# Substitutions in a nanobody against a YCII-related domain

Target, a YCII-related domain-containing protein from an unclassified Corynebacterium: MKTFLITYMYDTESSTIDQLRPPHRVFLAQLKEEGKLVGSGRLVEGTGAGNAIIILQLSENSTIADVENLLEDDPFCNHNAIDGRTIQVWDPTLKIWD

Starting nanobody (VHH): QVQLQESGGGLVQPGGSLRLSCAASGDFLSISEAGWYRQSPGKQRELVATILRRGGTYHVYSVKGRFTISRENAKNAWYLQMNSLKPEDTGVYYCHAITRRKTESWGQGTQVTVSS

Modelled complex:
Amino acid sequence: MKTFLITYMYDTESSTIDQLRPPHRVFLAQLKEEGKLVGSGRLVEGTGAGNAIIILQLSENSTIADVENLLEDDPFCNHNAIDGRTIQVWDPTLKIWD
Amino acid sequence: QVQLQESGGGLVQPGGSLRLSCAASGDFLSISEAGWYRQSPGKQRELVATILRRGGTYHVYSVKGRFTISRENAKNAWYLQMNSLKPEDTGVYYCHAITRRKTESWGQGTQVTVSS
């Protein structure tokens, strides 16, 4: 399995983001049911950039382009509600999951 | 581009039912999100329900348990089954789609009137 770290950046006071959060959570729940979602959540506090992260675990053959394609079905993305996102392949050498 | 056409609106008594249909033409395989919005007199257009490409659905609280969105891929259509209708459900209902190229499409709207 190959692990991806996605970071979203958005205006935390956006009414559009607030309205889209329920269907966005539906999208993530479907990825969880498909066994693709390791975790997701808001970045509440810290010294770094970003407002939320999504951690996906996909097949070894998966690419960053495959993740970009998958995320096009996220309401946050298809409504152009986020200011930006980053996608990184992550190599979790120490983890509590497989 | 995707072209959308609604049908199924009308006048109904409180407690009644209606089924709205939205037919899509054009590049319908590119739809990432399909849904229904409504606009009541004097109010802004609001989301009613949505169905995502992967099949997940969301219904706003005011219609949950009464309305059901569904999709029929073979007919390039989605539906809104509206049960237990109330006068406050009165408004113009629009079908809506967003493509994977982030283009938005709206139908022309169909009037739903719930009154005795």

The site lay mostly on target helices, around P22–E34 and N69–H79. Binder CDR2 covered the first stretch, with L52 against target V26, F27 and P75, and R54 salt-bridged to target E34. CDR1 and CDR3 met the second stretch, including acidic D73. Numbering runs sequentially along each chain rather than by an antibody scheme.

Every structure and binding outcome here was computed, not measured. Each mutant was made from and compared with the running best, initially the starting nanobody.

## R53F and Y58F

Predicted binding verdict for R53F with Y58F: worsened. F53 lay against target D73 as arginine had, but without a complementary charge. F58 kept target P22 and P23 and added V26, while binder K102 gained a salt bridge to target E72. The lost charge or hydroxyl may have outweighed these gains.

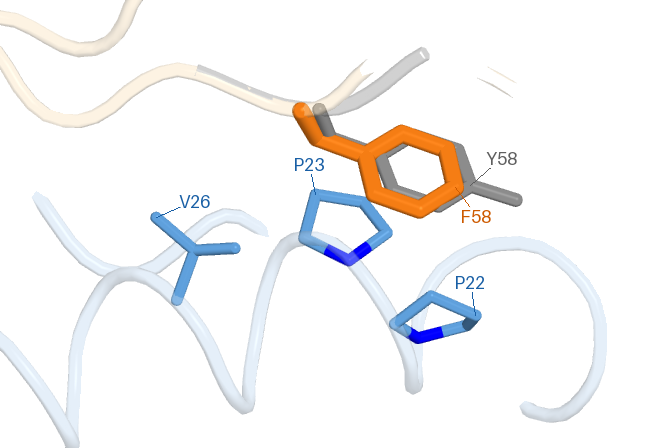
Y58F beside target P22, P23 and V26, with the old side chain gray, the new one orange and target residues blue, as in all close-ups. Dashes in these pictures mark polar contacts in a single prediction; the text counts only contacts that most of the models share.

## R53N and R54F

The R53N/R54F variant probably bound far less strongly, and could not be placed reliably. R53 had touched target D73, while R54 had lain along target F27 and L31 and paired with E34. Removing both positive charges plausibly suited this acidic surface poorly.

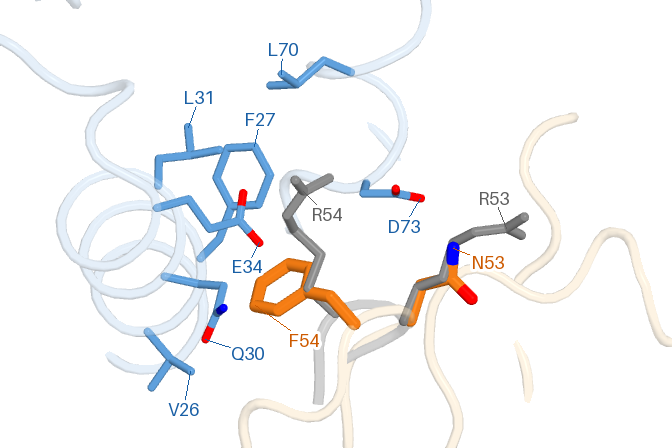
R53N and R54F with target F27, L31, E34 and D73.

## S30D and E33L

In a phrase, the prediction for S30D with E33L was much worse. Binder position 30 made no lasting contact as either residue. L33 traded a hydrogen bond to target H79 for packing against P75, N78 and H79, and binder K102 stopped packing against target N80. These changes did not clearly explain so large a drop.

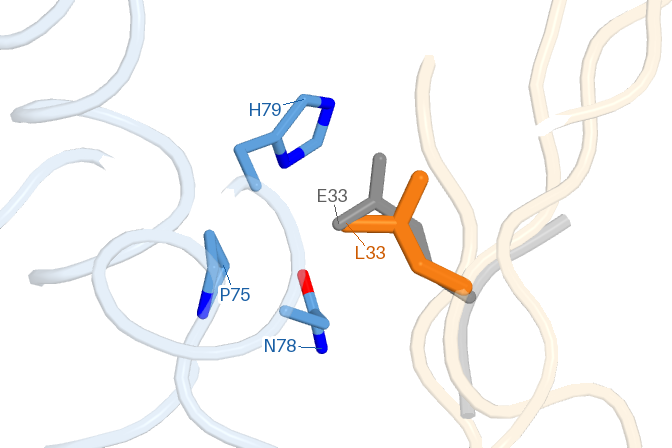
E33L with target P75, N78 and H79.

## S32A and E33M

In this model, S32A with E33M appeared to leave the binder better at binding the target. A32 gave up serine's contact with target D73 and hydrogen bond to N78, resting against N78 instead. M33 lost the hydrogen bond to target H79 but spanned P23, P75 and H79, whose rings may suit a long nonpolar side chain. Binder R54 also gained a salt bridge to target D73, and R100 reached target E72. Both substitutions entered the running best, their contributions unseparated.

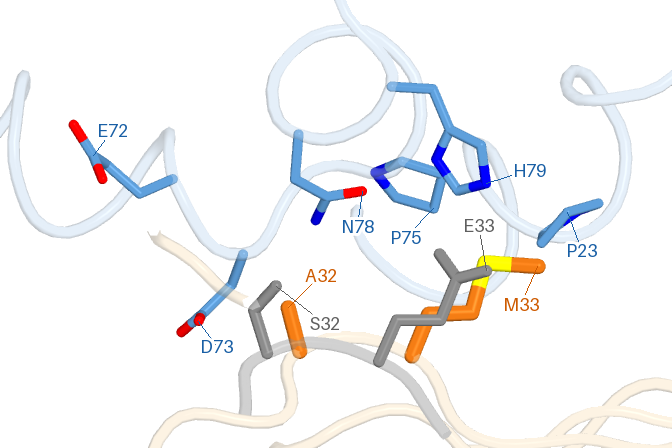
S32A and E33M with target P23, D73, P75, N78 and H79.

## L52D and R54F

The predicted effect of L52D with R54F was strongly detrimental, leaving no trustworthy pose. Aspartate put a charge where leucine had covered nonpolar target V26, F27 and P75. Phenylalanine could not reproduce R54's salt bridges to target E34 and D73. Either might have sufficed.

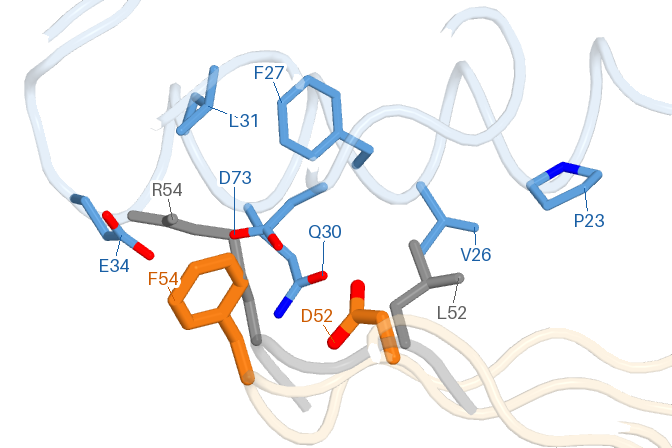
L52D and R54F, overlaid on the earlier pose, with target V26, F27, E34 and D73.

## T50V and G56V

Predicted binding verdict for T50V with G56V: greatly worsened, with the pose uncertain. T50 had only grazed target P23, whereas G56's backbone had hydrogen-bonded to target Q30. Branched valine may have crowded that approach or restricted the loop.

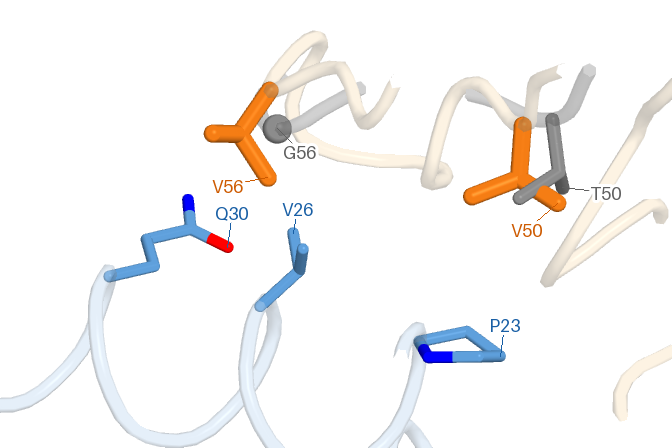
T50V and G56V with target P23, V26 and Q30.

## Y58F and T99V

The Y58F/T99V variant probably bound much more weakly. Y58 had rested on target P22, and CDR3's T99 had brushed target N78. Each substitution removed a hydroxyl, but those modest contacts did not explain why no dependable pose emerged.

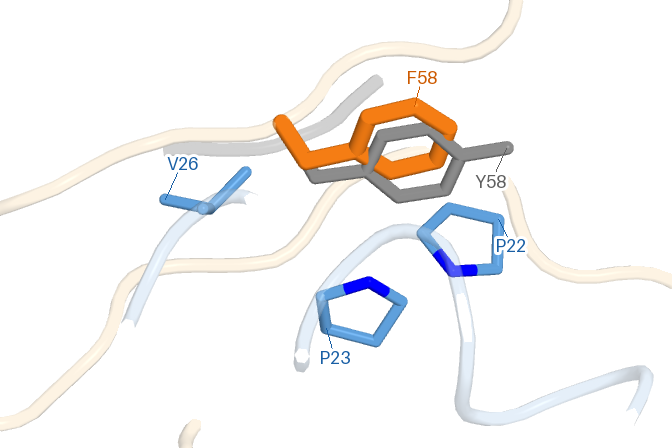
Y58F with target P22, P23 and V26.

## R54S and Y58F

Summed up briefly, R54S with Y58F was predicted to be far worse. F58 still met target P22, but S54 only skimmed target Q30, losing arginine's packing and salt bridges. Binder L52 also lost target P75, and G56 lost its hydrogen bond to target Q30, suggesting that R54 had helped seat the whole loop.

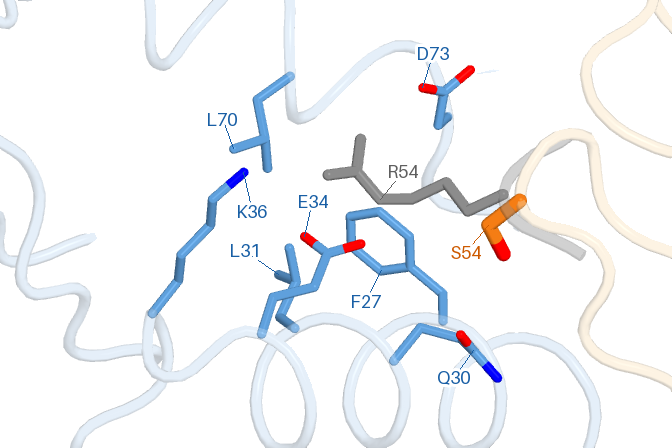
R54S with target F27, Q30, L31, E34 and D73.

## G55S and I98Y

In this model, G55S with I98Y left the binder much poorer at binding, with no settled pose. G55 had sat at the edge of target Q30, and I98 against target N78 and H79. Both replacements added bulk, possibly more than these positions could accommodate.

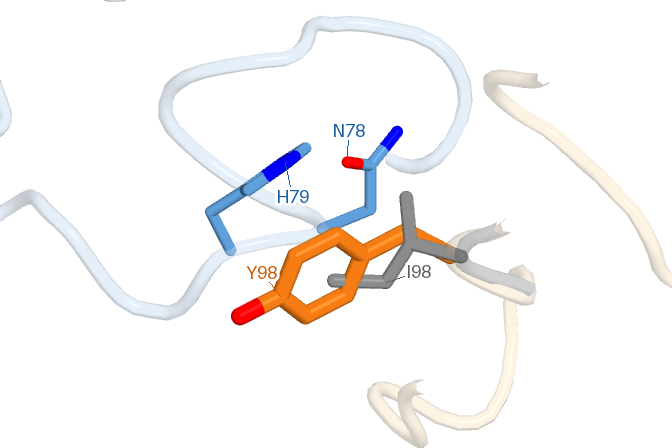
I98Y with target N78 and H79.

## G56F and R100H

The computed effect of G56F with R100H was very unfavorable, and placement was unreliable. R100 had hydrogen-bonded to target N69 and salt-bridged to D73, a role ill suited to shorter, mostly neutral histidine. F56 meanwhile put a ring where glycine had approached target Q30.

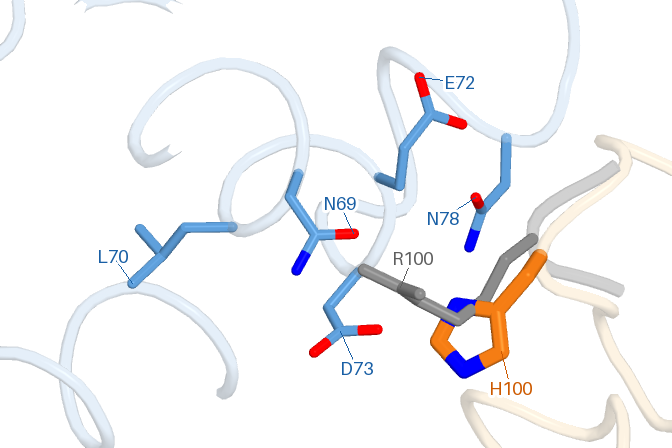
R100H with target N69, E72 and D73.

## L52R and H96L

Predicted binding verdict for L52R with H96L: sharply worsened, without a credible pose. H96 had been marginal, just reaching target H79. Arginine at 52 seemed the likelier problem, bringing charge and length to the nonpolar patch around target V26 and F27.

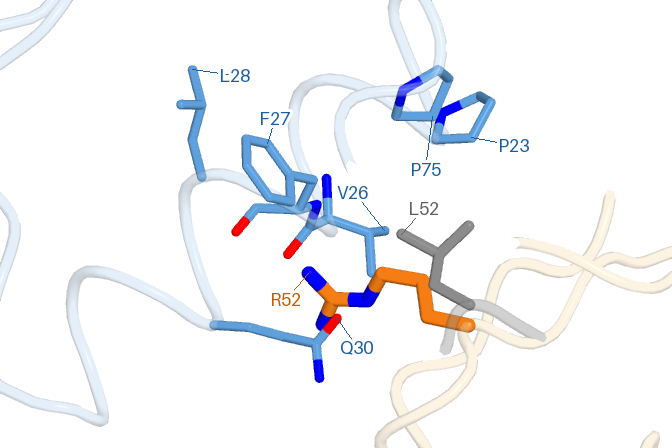
L52R, overlaid on the earlier pose, with target V26, F27 and P75.

## G56V and K102L

The G56V/K102L variant probably bound far more weakly, and its position was unresolved. K102 had packed against target N78 and N80 and hydrogen-bonded to N80, a bond leucine's side chain cannot make. Valine again replaced the glycine beside target Q30, so the cause remained ambiguous.

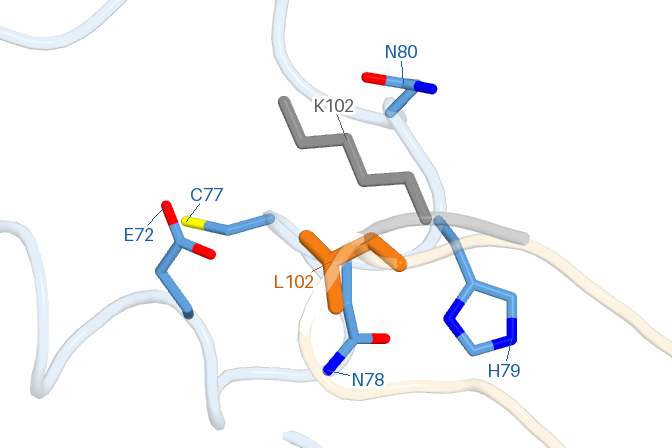
K102L, overlaid on the earlier pose, with target E72, N78 and N80.

## Y58L and I98L

The short version of the prediction for Y58L with I98L: much worse. L58 still touched target P22, while L98 kept target H79 but lost N78. Side-chain shape may have mattered, although this small contact change hardly accounted for the decline.

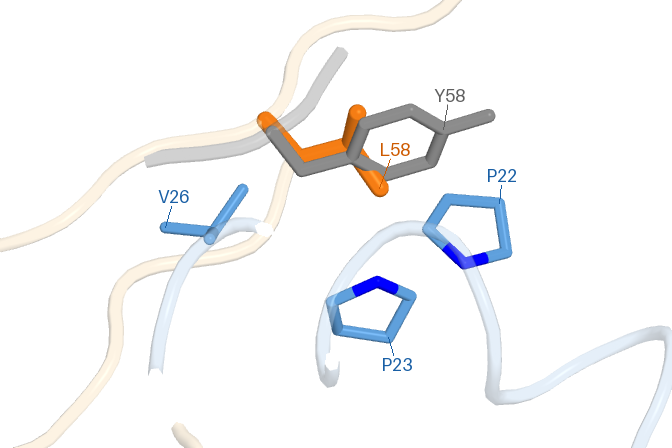
Y58L with target P22, P23 and V26.

## G55T and G56R

In this model, G55T with G56R left the binder far less able to bind, with no convincing pose. Both glycines had lain by target Q30, with G56 hydrogen-bonded to it. Glycine permits backbone angles that other residues resist, so replacing both may have distorted CDR2.

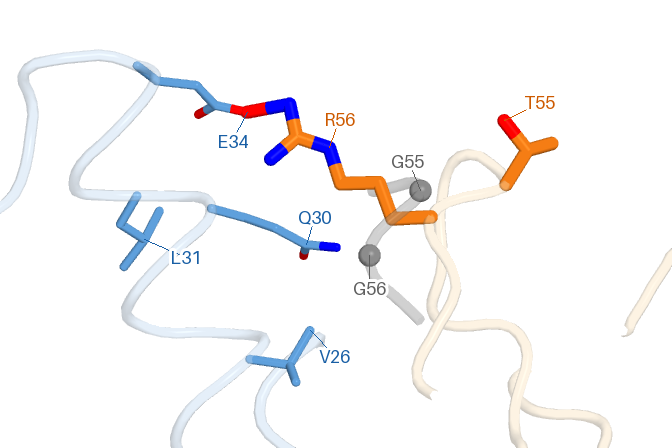
G55T and G56R with target V26, Q30, L31 and E34.

## M33F and K102R

The predicted effect of M33F with K102R was favorable. F33 met the same target P23, P75 and H79, now with an aromatic ring. R102 retained target N78 and N80, adding a salt bridge to E72 and a hydrogen bond to the C77 backbone, despite the like charge of target R85 nearby. Arginine's broad, charged tip plausibly suited this polar cluster.

Elsewhere, binder R54 gained packing against target Q30, A32 lost target N78, and R100 lost its contact with target E72 and one hydrogen bond to N69. The pair entered the running best, with neither substitution tested alone.

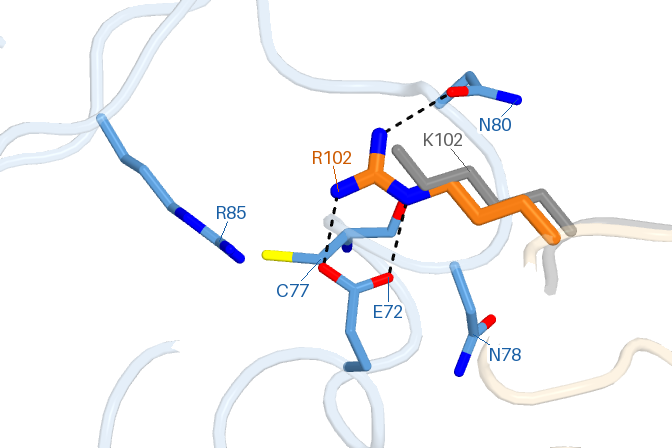
K102R with target E72, C77, N78, N80 and R85.

## G55A and R102I

Predicted binding verdict for G55A with R102I: greatly worsened, with no reliable placement. In the running best, G55's backbone now hydrogen-bonded to target Q30, which even a methyl group might disturb. Isoleucine could supply none of R102's polar bonds to target E72, C77 and N80.

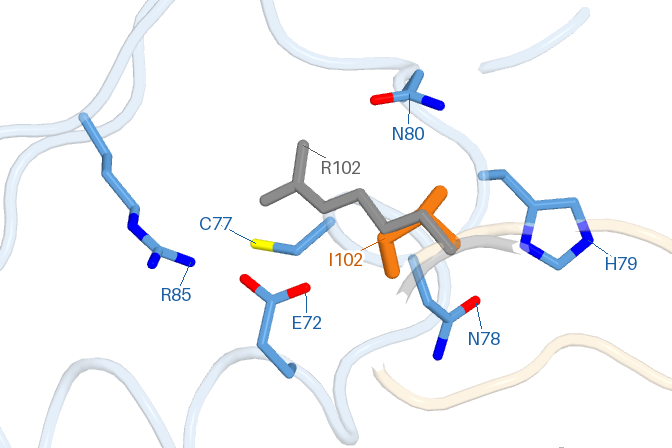
R102I, overlaid on the earlier pose, with target E72, C77 and N80.

## G55P and R100K

The G55P/R100K variant probably bound much less strongly, and its pose was uncertain. Lysine kept the charge with which R100 had paired with target D73. Proline, rigid and lacking a backbone NH, looked more disruptive beside target Q30.

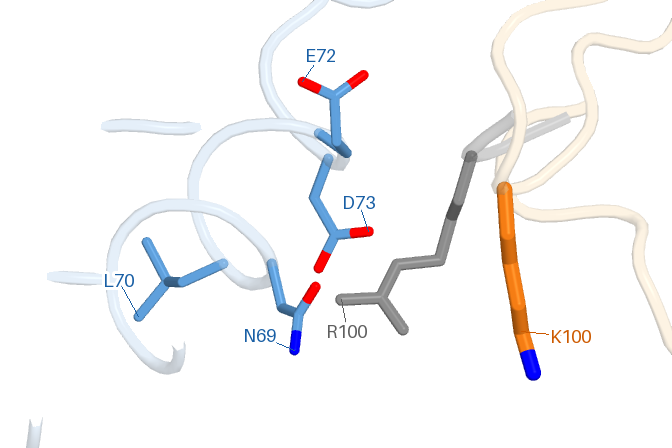
R100K, overlaid on the earlier pose, with target N69, E72 and D73.

## R54N and R100K

In a word, the prediction for R54N with R100K was worse. N54 packed against and hydrogen-bonded to target Q30, but lost F27, L31 and the salt bridges to E34 and D73. K100 preserved the bonds to target D73 and the N69 backbone, and packed against N69 and E72. That pointed to position 54 as the likelier cost, and suggested that lysine alone had not unsettled the previous mutant.

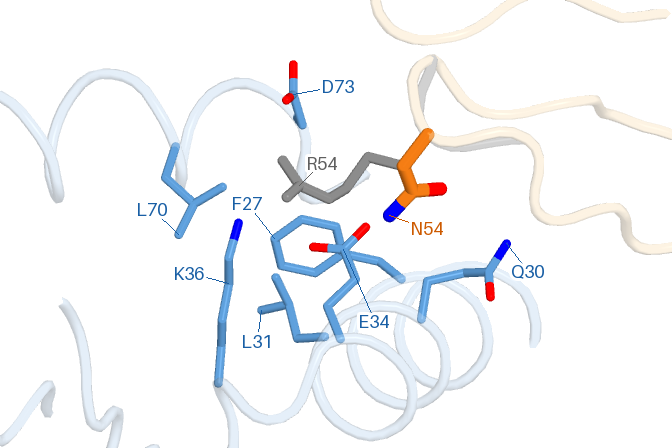
R54N with target F27, Q30, L31, E34 and D73.

## L52F and R102Q

In this model, L52F with R102Q left the binder far worse at binding, without a dependable pose. Phenylalanine was nonpolar but perhaps too large for leucine's place among target V26, F27 and P75. Glutamine could hydrogen-bond but could not replace R102's salt bridge to target E72.

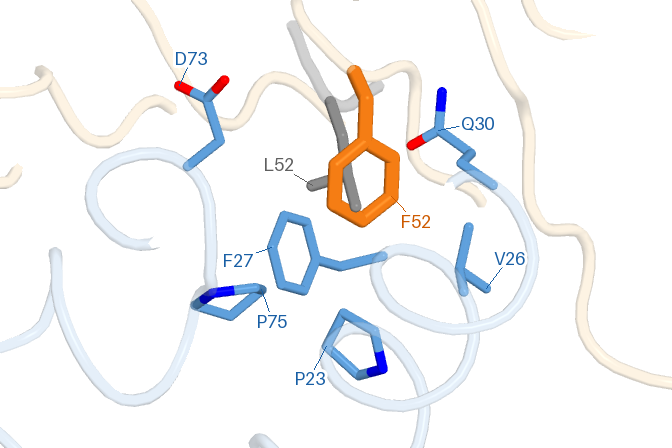
L52F, overlaid on the earlier pose, with target V26, F27 and P75.

## The final design

The overall best carried S32A, E33F (by way of methionine) and K102R. It was predicted to bind far better than the start, with a confidently modelled interface.

Final nanobody: QVQLQESGGGLVQPGGSLRLSCAASGDFLSIAFAGWYRQSPGKQRELVATILRRGGTYHVYSVKGRFTISRENAKNAWYLQMNSLKPEDTGVYYCHAITRRRTESWGQGTQVTVSS

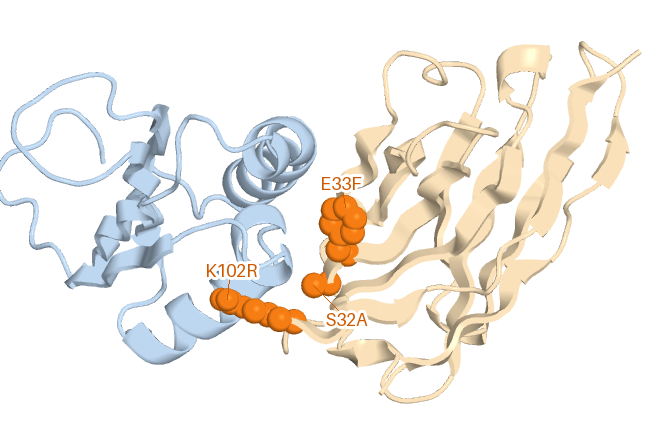
The final complex, with the target pale blue, the binder pale orange and side chains differing from the start as orange spheres.

## What the target wants

The predictions favored a nonpolar center: binder F33 against target P23, P75 and H79, L52 against target V26, F27 and P75, and I98 against target N78 and H79. Around it they favored long, positive side chains, with binder R53, R54 and R100 at target D73, R54 also at E34, and R102 at E72. Binder G55 and G56 brought their backbones to target Q30, while Y58 covered target P22 and P23.

Because substitutions came in pairs, the cautions are inferences. The predictions argued against adding side chains at binder 55 or 56, placing charge or extra bulk at 52, removing positive charge at 53, 54, 100 or 102, and replacing Y58 or I98, even with similar residues.